# Design review: a nanobody against a cation efflux protein

The target is the cation efflux protein cytoplasmic domain-containing protein from the PVC group.

Target sequence, possibly a single domain: MKPIDFVGAWQFTLKHFLQSFLEVAFPVIAAVIDWKVPPVSLDKELQEILPDAQPDPERFDKLIRFRLISGLDACLWIHFEFSNQPDPDLEDRLNDRCQRFFDRFGVGVTHVTVLAGEK

Starting nanobody, numbered sequentially along the chain: QVQLVESGGGSVQAGGSLRLSCAASGYTSSIVLTAWFRQAPGKGDERVAVILRRSGRTNYADSVKGRFTISQDNAKNTVYLQMNSLKPEDTALYYCASLSRLSPVLFRLNWGQGTQVTVSS

Predicted structure:
Amino acid sequence: MKPIDFVGAWQFTLKHFLQSFLEVAFPVIAAVIDWKVPPVSLDKELQEILPDAQPDPERFDKLIRFRLISGLDACLWIHFEFSNQPDPDLEDRLNDRCQRFFDRFGVGVTHVTVLAGEK
Amino acid sequence: QVQLVESGGGSVQAGGSLRLSCAASGYTSSIVLTAWFRQAPGKGDERVAVILRRSGRTNYADSVKGRFTISQDNAKNTVYLQMNSLKPEDTALYYCASLSRLSPVLFRLNWGQGTQVTVSS
């Protein structure tokens, strides 16, 4: 049995254990994040970059800004997909989205994908 | 592929204890973290506890801190949730989920079917 709502469950999980996720996914970056500064969800900015807001209950994106101990900011784009395999264009599309974000807002963005489908 | 099977659920009176198990099979070396979730009617999913496979670091929901303990036995590919001082509000379907790393930027979320825990007054 799947959770009632994959997207809701994962969003809830990110709210409550984002640090743990980063420690396993990007340990070098996680080590330099200033966790005394609360991370900021960039939902409004994300909507400006994703012009096709077609609802898809099997996909969502989250963009989060972190303060580093250096005083600079870093952003993480997390793409969630209920799929056994990403489509072949996914990485290119995410790279393009991250580049558009940088062009518009001046902040570098790293992306990661989480899949949740059975093969 | 990773498969997860939960066990250890059941009925217990308030104040009692249960130990849940989450047994993993398949490509278990890819697992980087395991979490327990619970689902109660009308409340959606709640993250109960998480354990990082390599470091053993843990994190708990405020509602269960001091009562629940997550642990792992990596030789058996099993993660446990020891639940003590159970309350009726702990009644839920408990399921484990794991995160596997497939590449530097690609992860897979796996989850099991769940095991029911019922705590009566």
């Amino acid at each position: 049995m799947k959770p009632i709502d994959f997207v809701g469950a994962w969003q809830f999980t990110l709210k409550h254990f984002l640090q743990s996720f980063l420690e396993v996914a990007f340990p070098v970056i996680a080590a330099v994040i200033d966790w005394k500064v609360p991370p900021v969800s960039l939902d409004k900015e994300l909507q400006e970059i994703l012009p096709d807001a077609q609802p898809d209950p099997e996909r969502f994106d989250k963009l989060i800004r972190f303060r580093l101990i250096s005083g600079l900011d870093a952003c993480l784009w997390i793409h969630f997909e209920f799929s056994n395999q990403p489509d072949p264009d996914l990485e290119d599309r995410l790279n393009d989205r991250c580049q558009r974000f940088f062009d518009r807002f001046g902040v570098g963005v790293t992306h990661v994908t989480v899949l949740a489908g059975e093969k | 592929q990773v498969q997860l099977v939960e066990s250890g659920g059941g009925s217990v009176q308030a104040g009692g204890s249960l130990r849940l198990s989450c047994a993993a099979s398949g490509y278990t070396s890819s697992i980087v973290l395991t979490a327990w979730f619970r689902q109660a009617p009308g409340k959606g999913d709640e993250r109960v506890a998480v354990i990082l496979r390599r470091s053993g670091r843990t994190n708990y929901a405020d509602s269960v801190k001091g009562r629940f303990t997550i642990s792992q036995d990596n030789a058996k590919n099993t993660v446990y949730l020891q639940m003590n001082s159970l309350k009726p509000e702990d009644t839920a379907l408990y399921y484990c989920a794991s995160l596997s790393r497939l590449s530097p930027v690609l992860f897979r979320l796996n989850w099991g079917q769940g095991t029911q825990v019922t705590v009566s007054s």

All structures and binding effects described here are computed, and none is measured.

## Round 1: V105N/R108Y

The grip of the V105N/R108Y variant on the target is predicted to tighten. In CDR3, N105 keeps the backbone pairing with target T113, adding a hydrogen bond to the target's H111 backbone and packing against F26. Y108 retains arginine's packing on target N84 and L115, still hydrogen-bonds to N84, and newly reaches A116 and the G117 backbone. Either swap could account for the gain, and both are carried forward.

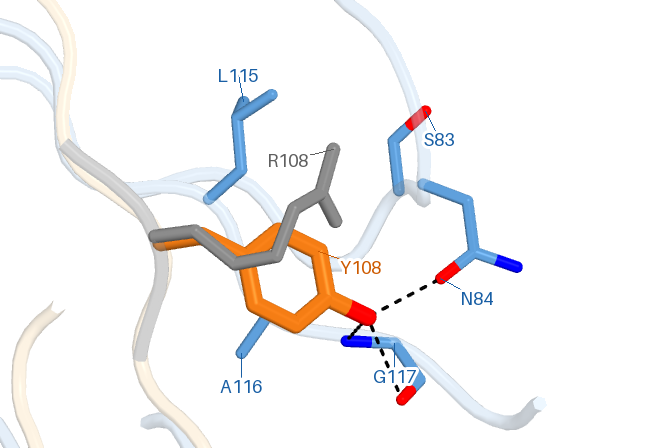
R108Y, with the old side chain in gray, the new one in orange, and target residues including N84, L115, A116 and G117 in blue. Throughout, dashed lines are the polar contacts of just the one model drawn; some don't hold up in repeat predictions, and the text doesn't count them.

## Round 2: L52M/N105S/F107W

Introducing L52M/N105S/F107W is expected to lower binding sharply. In CDR2, M52 trades target V24 for F17 and S20. In CDR3, the shorter S105 loses target F26 and H111, while W107 keeps phenylalanine's contacts and adds target F21. The losses at 105 or the bulk of tryptophan may be responsible, but their effects cannot be separated. The swaps are dropped.

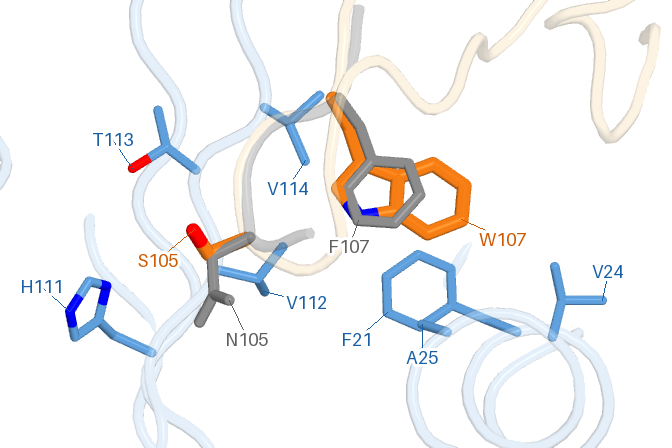
F107W and N105S beside target F21, A25, H111, V112 and T113.

## Round 3: R57L/L106F

Carrying R57L/L106F, the modelled complex appears less stable than that of the best design so far. Leucine at CDR2 position 57 cannot replace arginine's salt bridge and only grazes target E23. In CDR3, F106 stays on target T113 but exchanges L115 for L90 and E91. The missing charge pair is a plausible cost, and neither swap is kept.

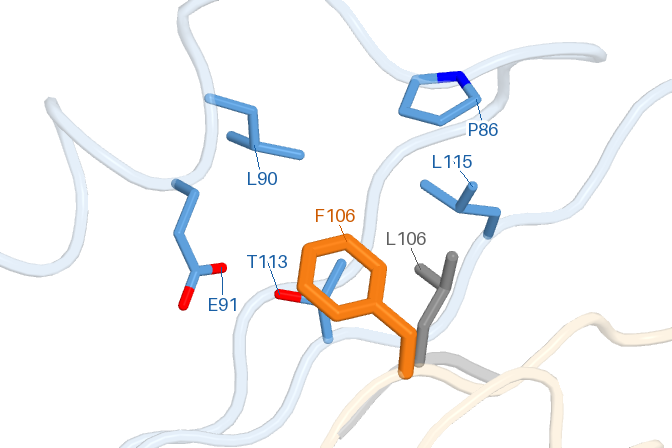
L106F beside target L90, E91, T113 and L115.

## Round 4: V50I/N105Y

According to the prediction, the V50I/N105Y variant binds about as well as the best design so far. In CDR2, I50 rests against target F17 as valine does. Y105 gives up the hydrogen bond to target H111 but keeps F26 and the T113 backbone pairing, and adds T110. The ring's packing may offset the lost bond. The round 1 design stays in place.

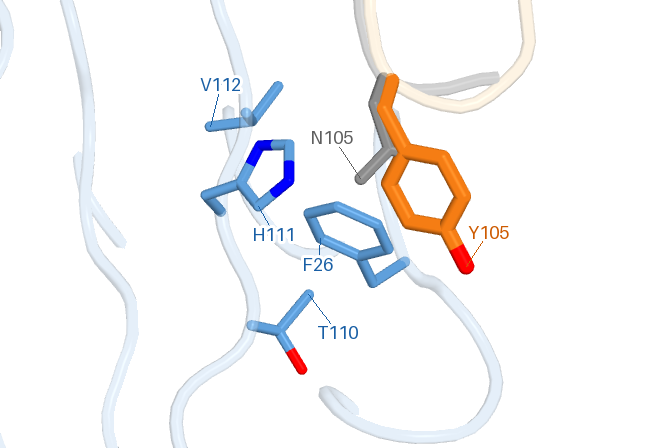
N105Y beside target F26, T110, H111 and V112.

## Round 5: F107I/L109W

With F107I/L109W, the predicted grip loosens greatly. Before the swaps, binder F107 lies against target A25, V112 and V114, and both CDR3 positions pair with the backbone of a target strand. The variant cannot be placed reliably, so its contacts are unknown. Replacing a flat ring with a branched side chain, or crowding position 109, could disturb that pairing. Both swaps are discarded.

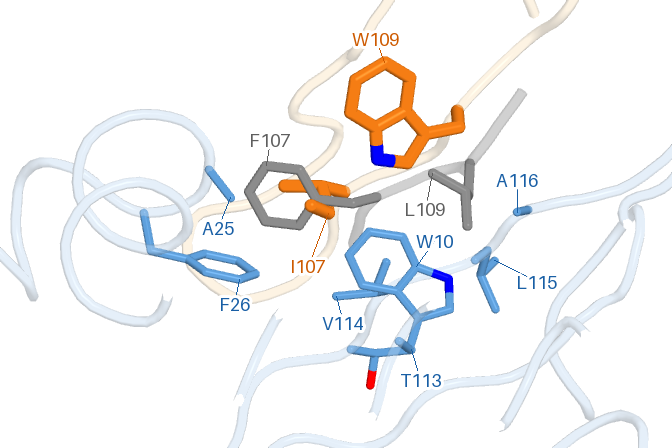
F107I and L109W with target W10, A25, T113, V114 and L115.

## Round 6: R57S/R101W/N105K

Introducing R57S/R101W/N105K is predicted to weaken binding substantially. Binder S57 loses the salt bridge to target E23. In CDR3, W101 finds no lasting contact where arginine hydrogen-bonds to the backbone of target V24 and A25, and K105 retains only its backbone pairing with target T113. Each swap removes a polar interaction, so the cost may be shared. None is retained.

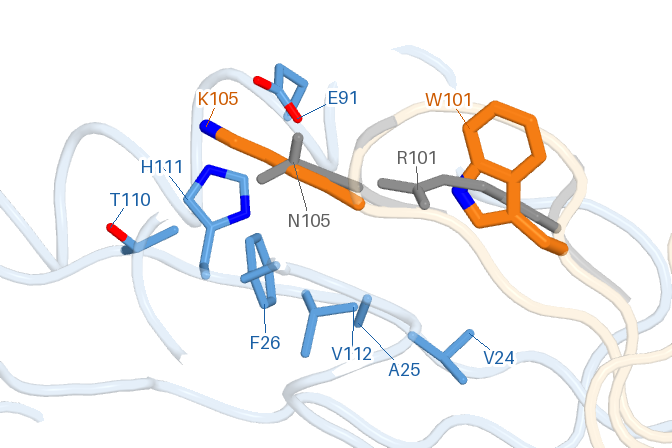
N105K and R101W near target V24, A25, F26 and H111.

## Round 7: L106S/L109V

With L106S/L109V, the computed complex looks less stable than that of the best design so far. The small, polar S106 merely brushes target T113 and L115, which leucine packs against, and neighboring binder F107 loses target V114. V109 keeps its backbone bond and gains target F6, W10 and A116. Lost nonpolar packing around 106 may outweigh that gain, and the pair is set aside.

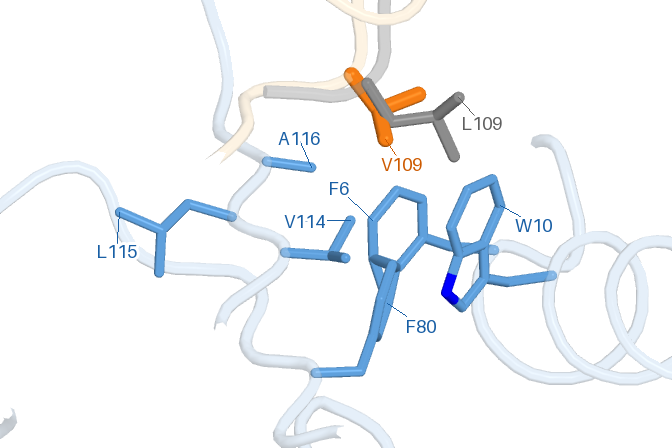
L109V beside target F6, W10, L115 and A116.

## Round 8: R101M/Y108I

The R101M/Y108I variant is predicted to bind far worse than the best design so far. Methionine's side chain cannot donate the hydrogen bonds that binder R101 makes to the backbone of target V24 and A25. I108 only skims target L115, giving up tyrosine's contacts with N84, A116 and G117. Hydrophobic character alone seems a poor substitute at these CDR3 sites, and neither swap goes forward.

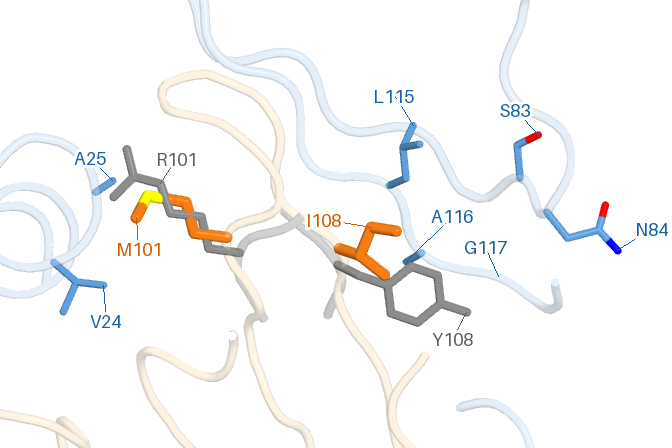
Y108I and R101M with target V24, A25, N84, L115 and G117.

## Round 9: V32I/L52Y

The modelled grip of the V32I/L52Y variant loosens. In CDR1, I32 stays against target V24, while Y52 in CDR2 keeps that same partner and adds S20. Elsewhere, binder E46 loses target F12, R101 loses its bond to target V24, and N105 loses target F26. The larger side chains may nudge the binder out of its fit along the helix. Both are dropped.

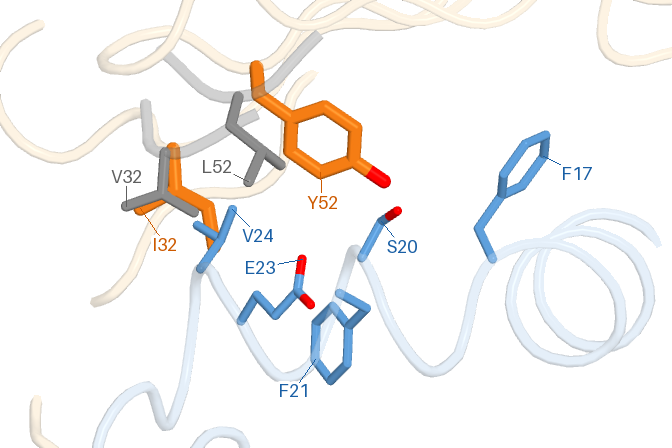
L52Y and V32I beside target F17, S20, F21 and V24.

## Round 10: F107V/Y108S

Introducing F107V/Y108S is expected to reduce binding severely. The swaps remove adjacent CDR3 rings, one lying against target A25, V112 and V114, the other against target N84, L115 and A116. No dependable binding arrangement emerges for the variant. Valine and serine are probably too small to cover those surfaces, though the share of each is unknown. The round 1 design remains the base.

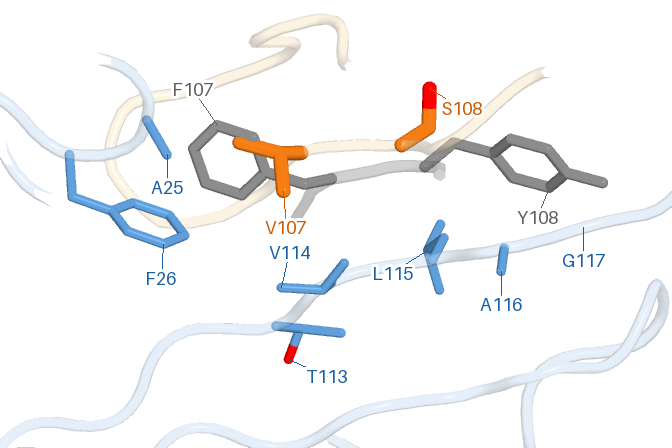
F107V and Y108S with target A25, V114, L115, A116 and G117.

## Round 11: R57K/A97D

Carrying R57K/A97D, the modelled complex appears more stable than that of the best design so far. Lysine preserves the positive charge at binder position 57 and the salt bridge to target E23. CDR3 position 97 has no persistent target contact as alanine or aspartate, although binder L33 now meets target V24. These contacts do not clearly explain the gain. Both swaps are carried forward.

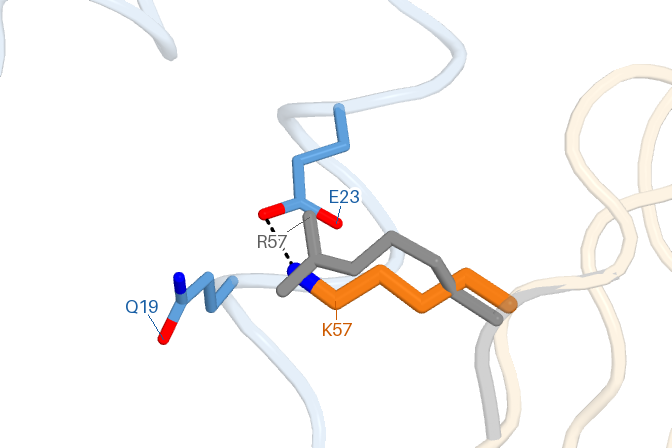
R57K beside target Q19 and E23.

## Round 12: L52F/F107Y

According to the prediction, the L52F/F107Y variant binds much worse than the best design so far. Binder F52 keeps target S20 but trades V24 for F21, and binder L33 also loses V24. Y107 has the same partners as phenylalanine. Its hydroxyl may be poorly suited to that nonpolar patch, but the contacts alone do not explain so large a drop. Neither swap is kept.

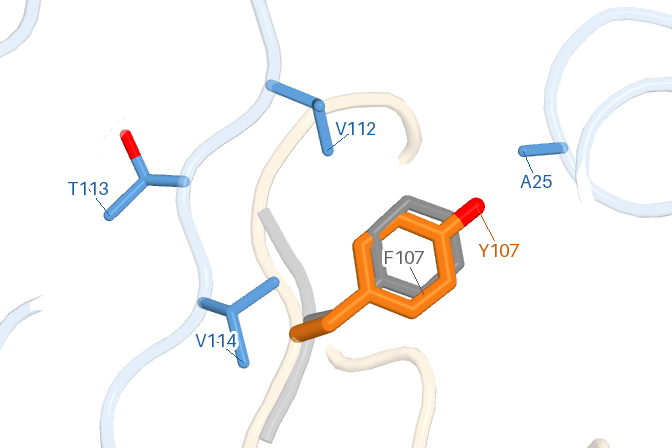
F107Y beside target A25, V112, T113 and V114.

## Round 13: N59T/Y108F/L109N

For N59T/Y108F/L109N, the computed grip loosens greatly. In CDR2, T59 loses target F17. In CDR3, F108 and N109 no longer hold the target around L115 and A116, and the nanobody shifts position. Removing tyrosine's hydroxyl or placing a polar amide where leucine meets target W10 could unsettle the loop, but the movement obscures individual causes. The swaps are discarded.

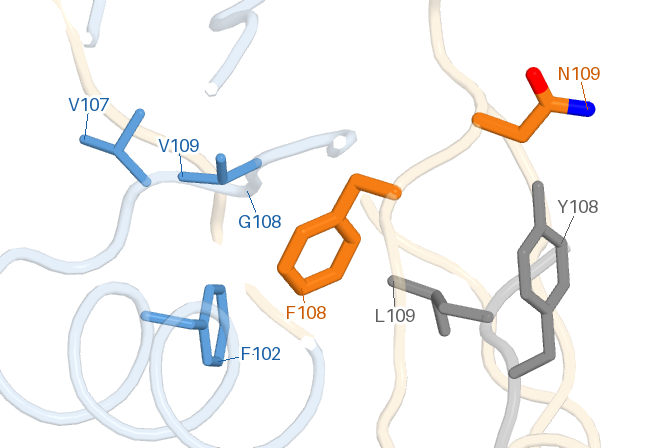
Y108F and L109N, with the old binder laid onto the new pose, near target F102, V107, G108 and V109.

## Round 14: V50N/K57R/N59V

Introducing V50N/K57R/N59V is predicted to raise binding to the target. All three positions lie in CDR2. N50 keeps the contact with target F17 and uses its amide to add a hydrogen bond to S20. The restored R57 packs against target E23 while maintaining the salt bridge, and V59 offers target F17 a nonpolar surface in place of asparagine. Any of these may contribute, and all go forward.

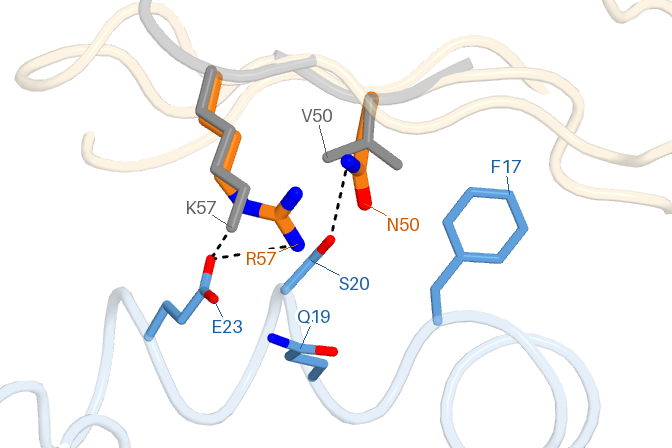
K57R and V50N beside target F17, Q19, S20 and E23.

## Round 15: R57Y/N105L

With R57Y/N105L, the predicted complex looks less stable than that of the best design so far. The uncharged Y57 forfeits the salt bridge and hardly reaches target E23. L105 keeps the backbone pairing with target T113 but exchanges the H111 hydrogen bond for packing on F26. Since round 4 tolerates losing that bond, the lost charge is the likelier cause, though it is not isolated. Both swaps are dropped.

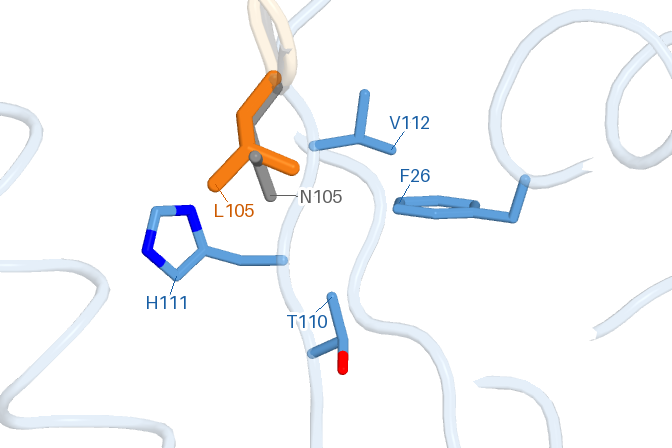
N105L beside target F26, T110, H111 and V112.

## Round 16: R101W/L109V

The R101W/L109V variant is computed to bind far worse than the best design so far. W101 again loses arginine's hydrogen bonds to the backbone of target V24 and A25, and binder N50 loses its bond to target S20. V109 keeps target W10 and adds F6 and A116. The contacts point toward position 101, although valine at 109 also occurs in the weaker round 7 design. Neither swap is retained.

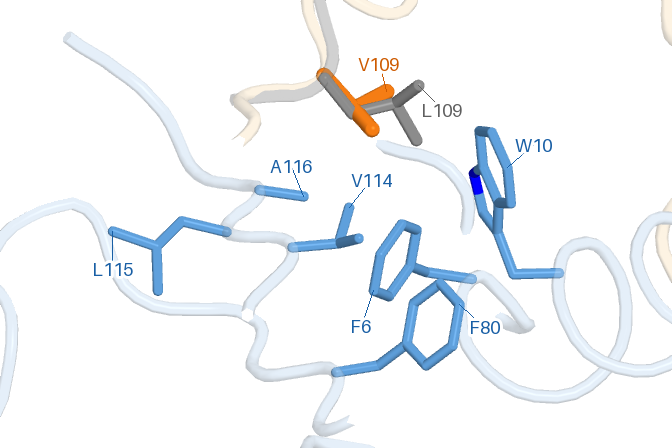
L109V with target F6, W10, V114 and A116.

## Round 17: L33I/N50T

The grip of the L33I/N50T variant is predicted to loosen. In CDR1, I33 keeps target V24 but loses S20. In CDR2, T50 stays on target F17 without asparagine's hydrogen bond to S20, and binder R57 loses its packing on target E23. Both new side chains branch close to the backbone and may reach the target serine less easily. The swaps are set aside.

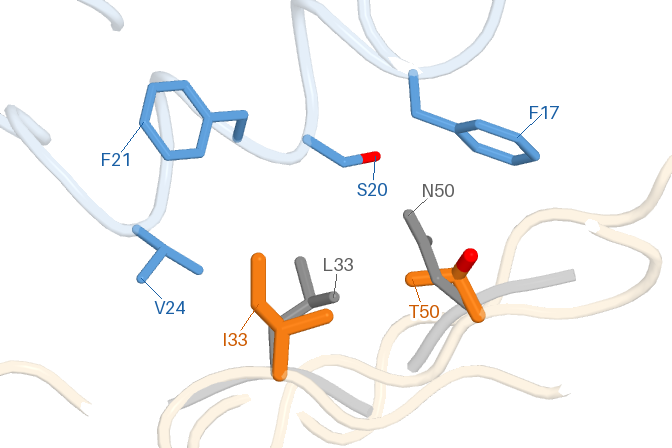
L33I and N50T beside target F17, S20, F21 and V24.

## The final design and what the target favors

The best design overall comes from round 14. It carries V50N/N59V/A97D/V105N/R108Y and is predicted to bind far better than the starting nanobody, with a confidently modelled interface.

Final sequence: QVQLVESGGGSVQAGGSLRLSCAASGYTSSIVLTAWFRQAPGKGDERVANILRRSGRTVYADSVKGRFTISQDNAKNTVYLQMNSLKPEDTALYYCDSLSRLSPNLFYLNWGQGTQVTVSS

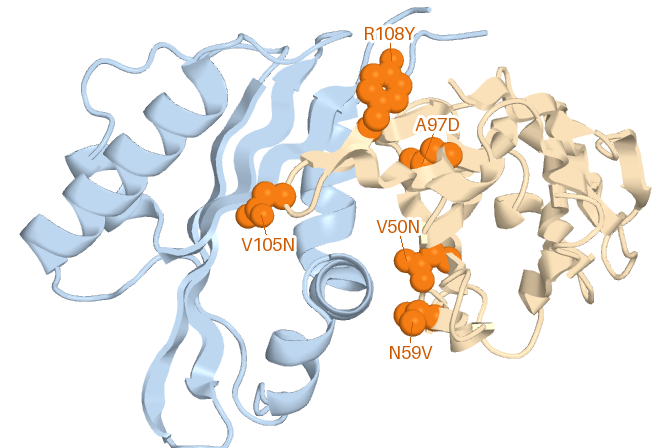
The whole final complex, with the target in pale blue, the binder in pale orange and the side chains that differ from the start as orange spheres.

The predictions favor a CDR3 whose positions 105, 107 and 109 pair with the backbone of target T113 and L115. Along this stretch, they prefer phenylalanine at 107 against target A25 and V112, tyrosine at 108 for packing and hydrogen bonds around target N84 and G117, and leucines at 106 and 109. Asparagine at 105 adds a bond to target H111, although tyrosine appears tolerated alongside V50I.

Along the target helix, the favored binder combines nonpolar cover with well-placed polar groups. Its V32, L33 and L52 cover target V24, while N50 and V59 meet target F17, with N50 also bonding to S20. Binder position 57 favors arginine or lysine opposite target E23, and position 101 favors arginine to reach the backbone of target V24 and A25. Framework contacts, such as binder R47 with target F12, T13 and F17, remain untested by swaps.

The predictions argue against removing the positive side chains at binder 57 and 101, replacing F107 or Y108, or putting an aromatic ring at 52. Every round combines swaps, so these preferences are inferred from recurring patterns. Added packing alone is a poor guide, since several variants gain it and are still predicted to bind worse.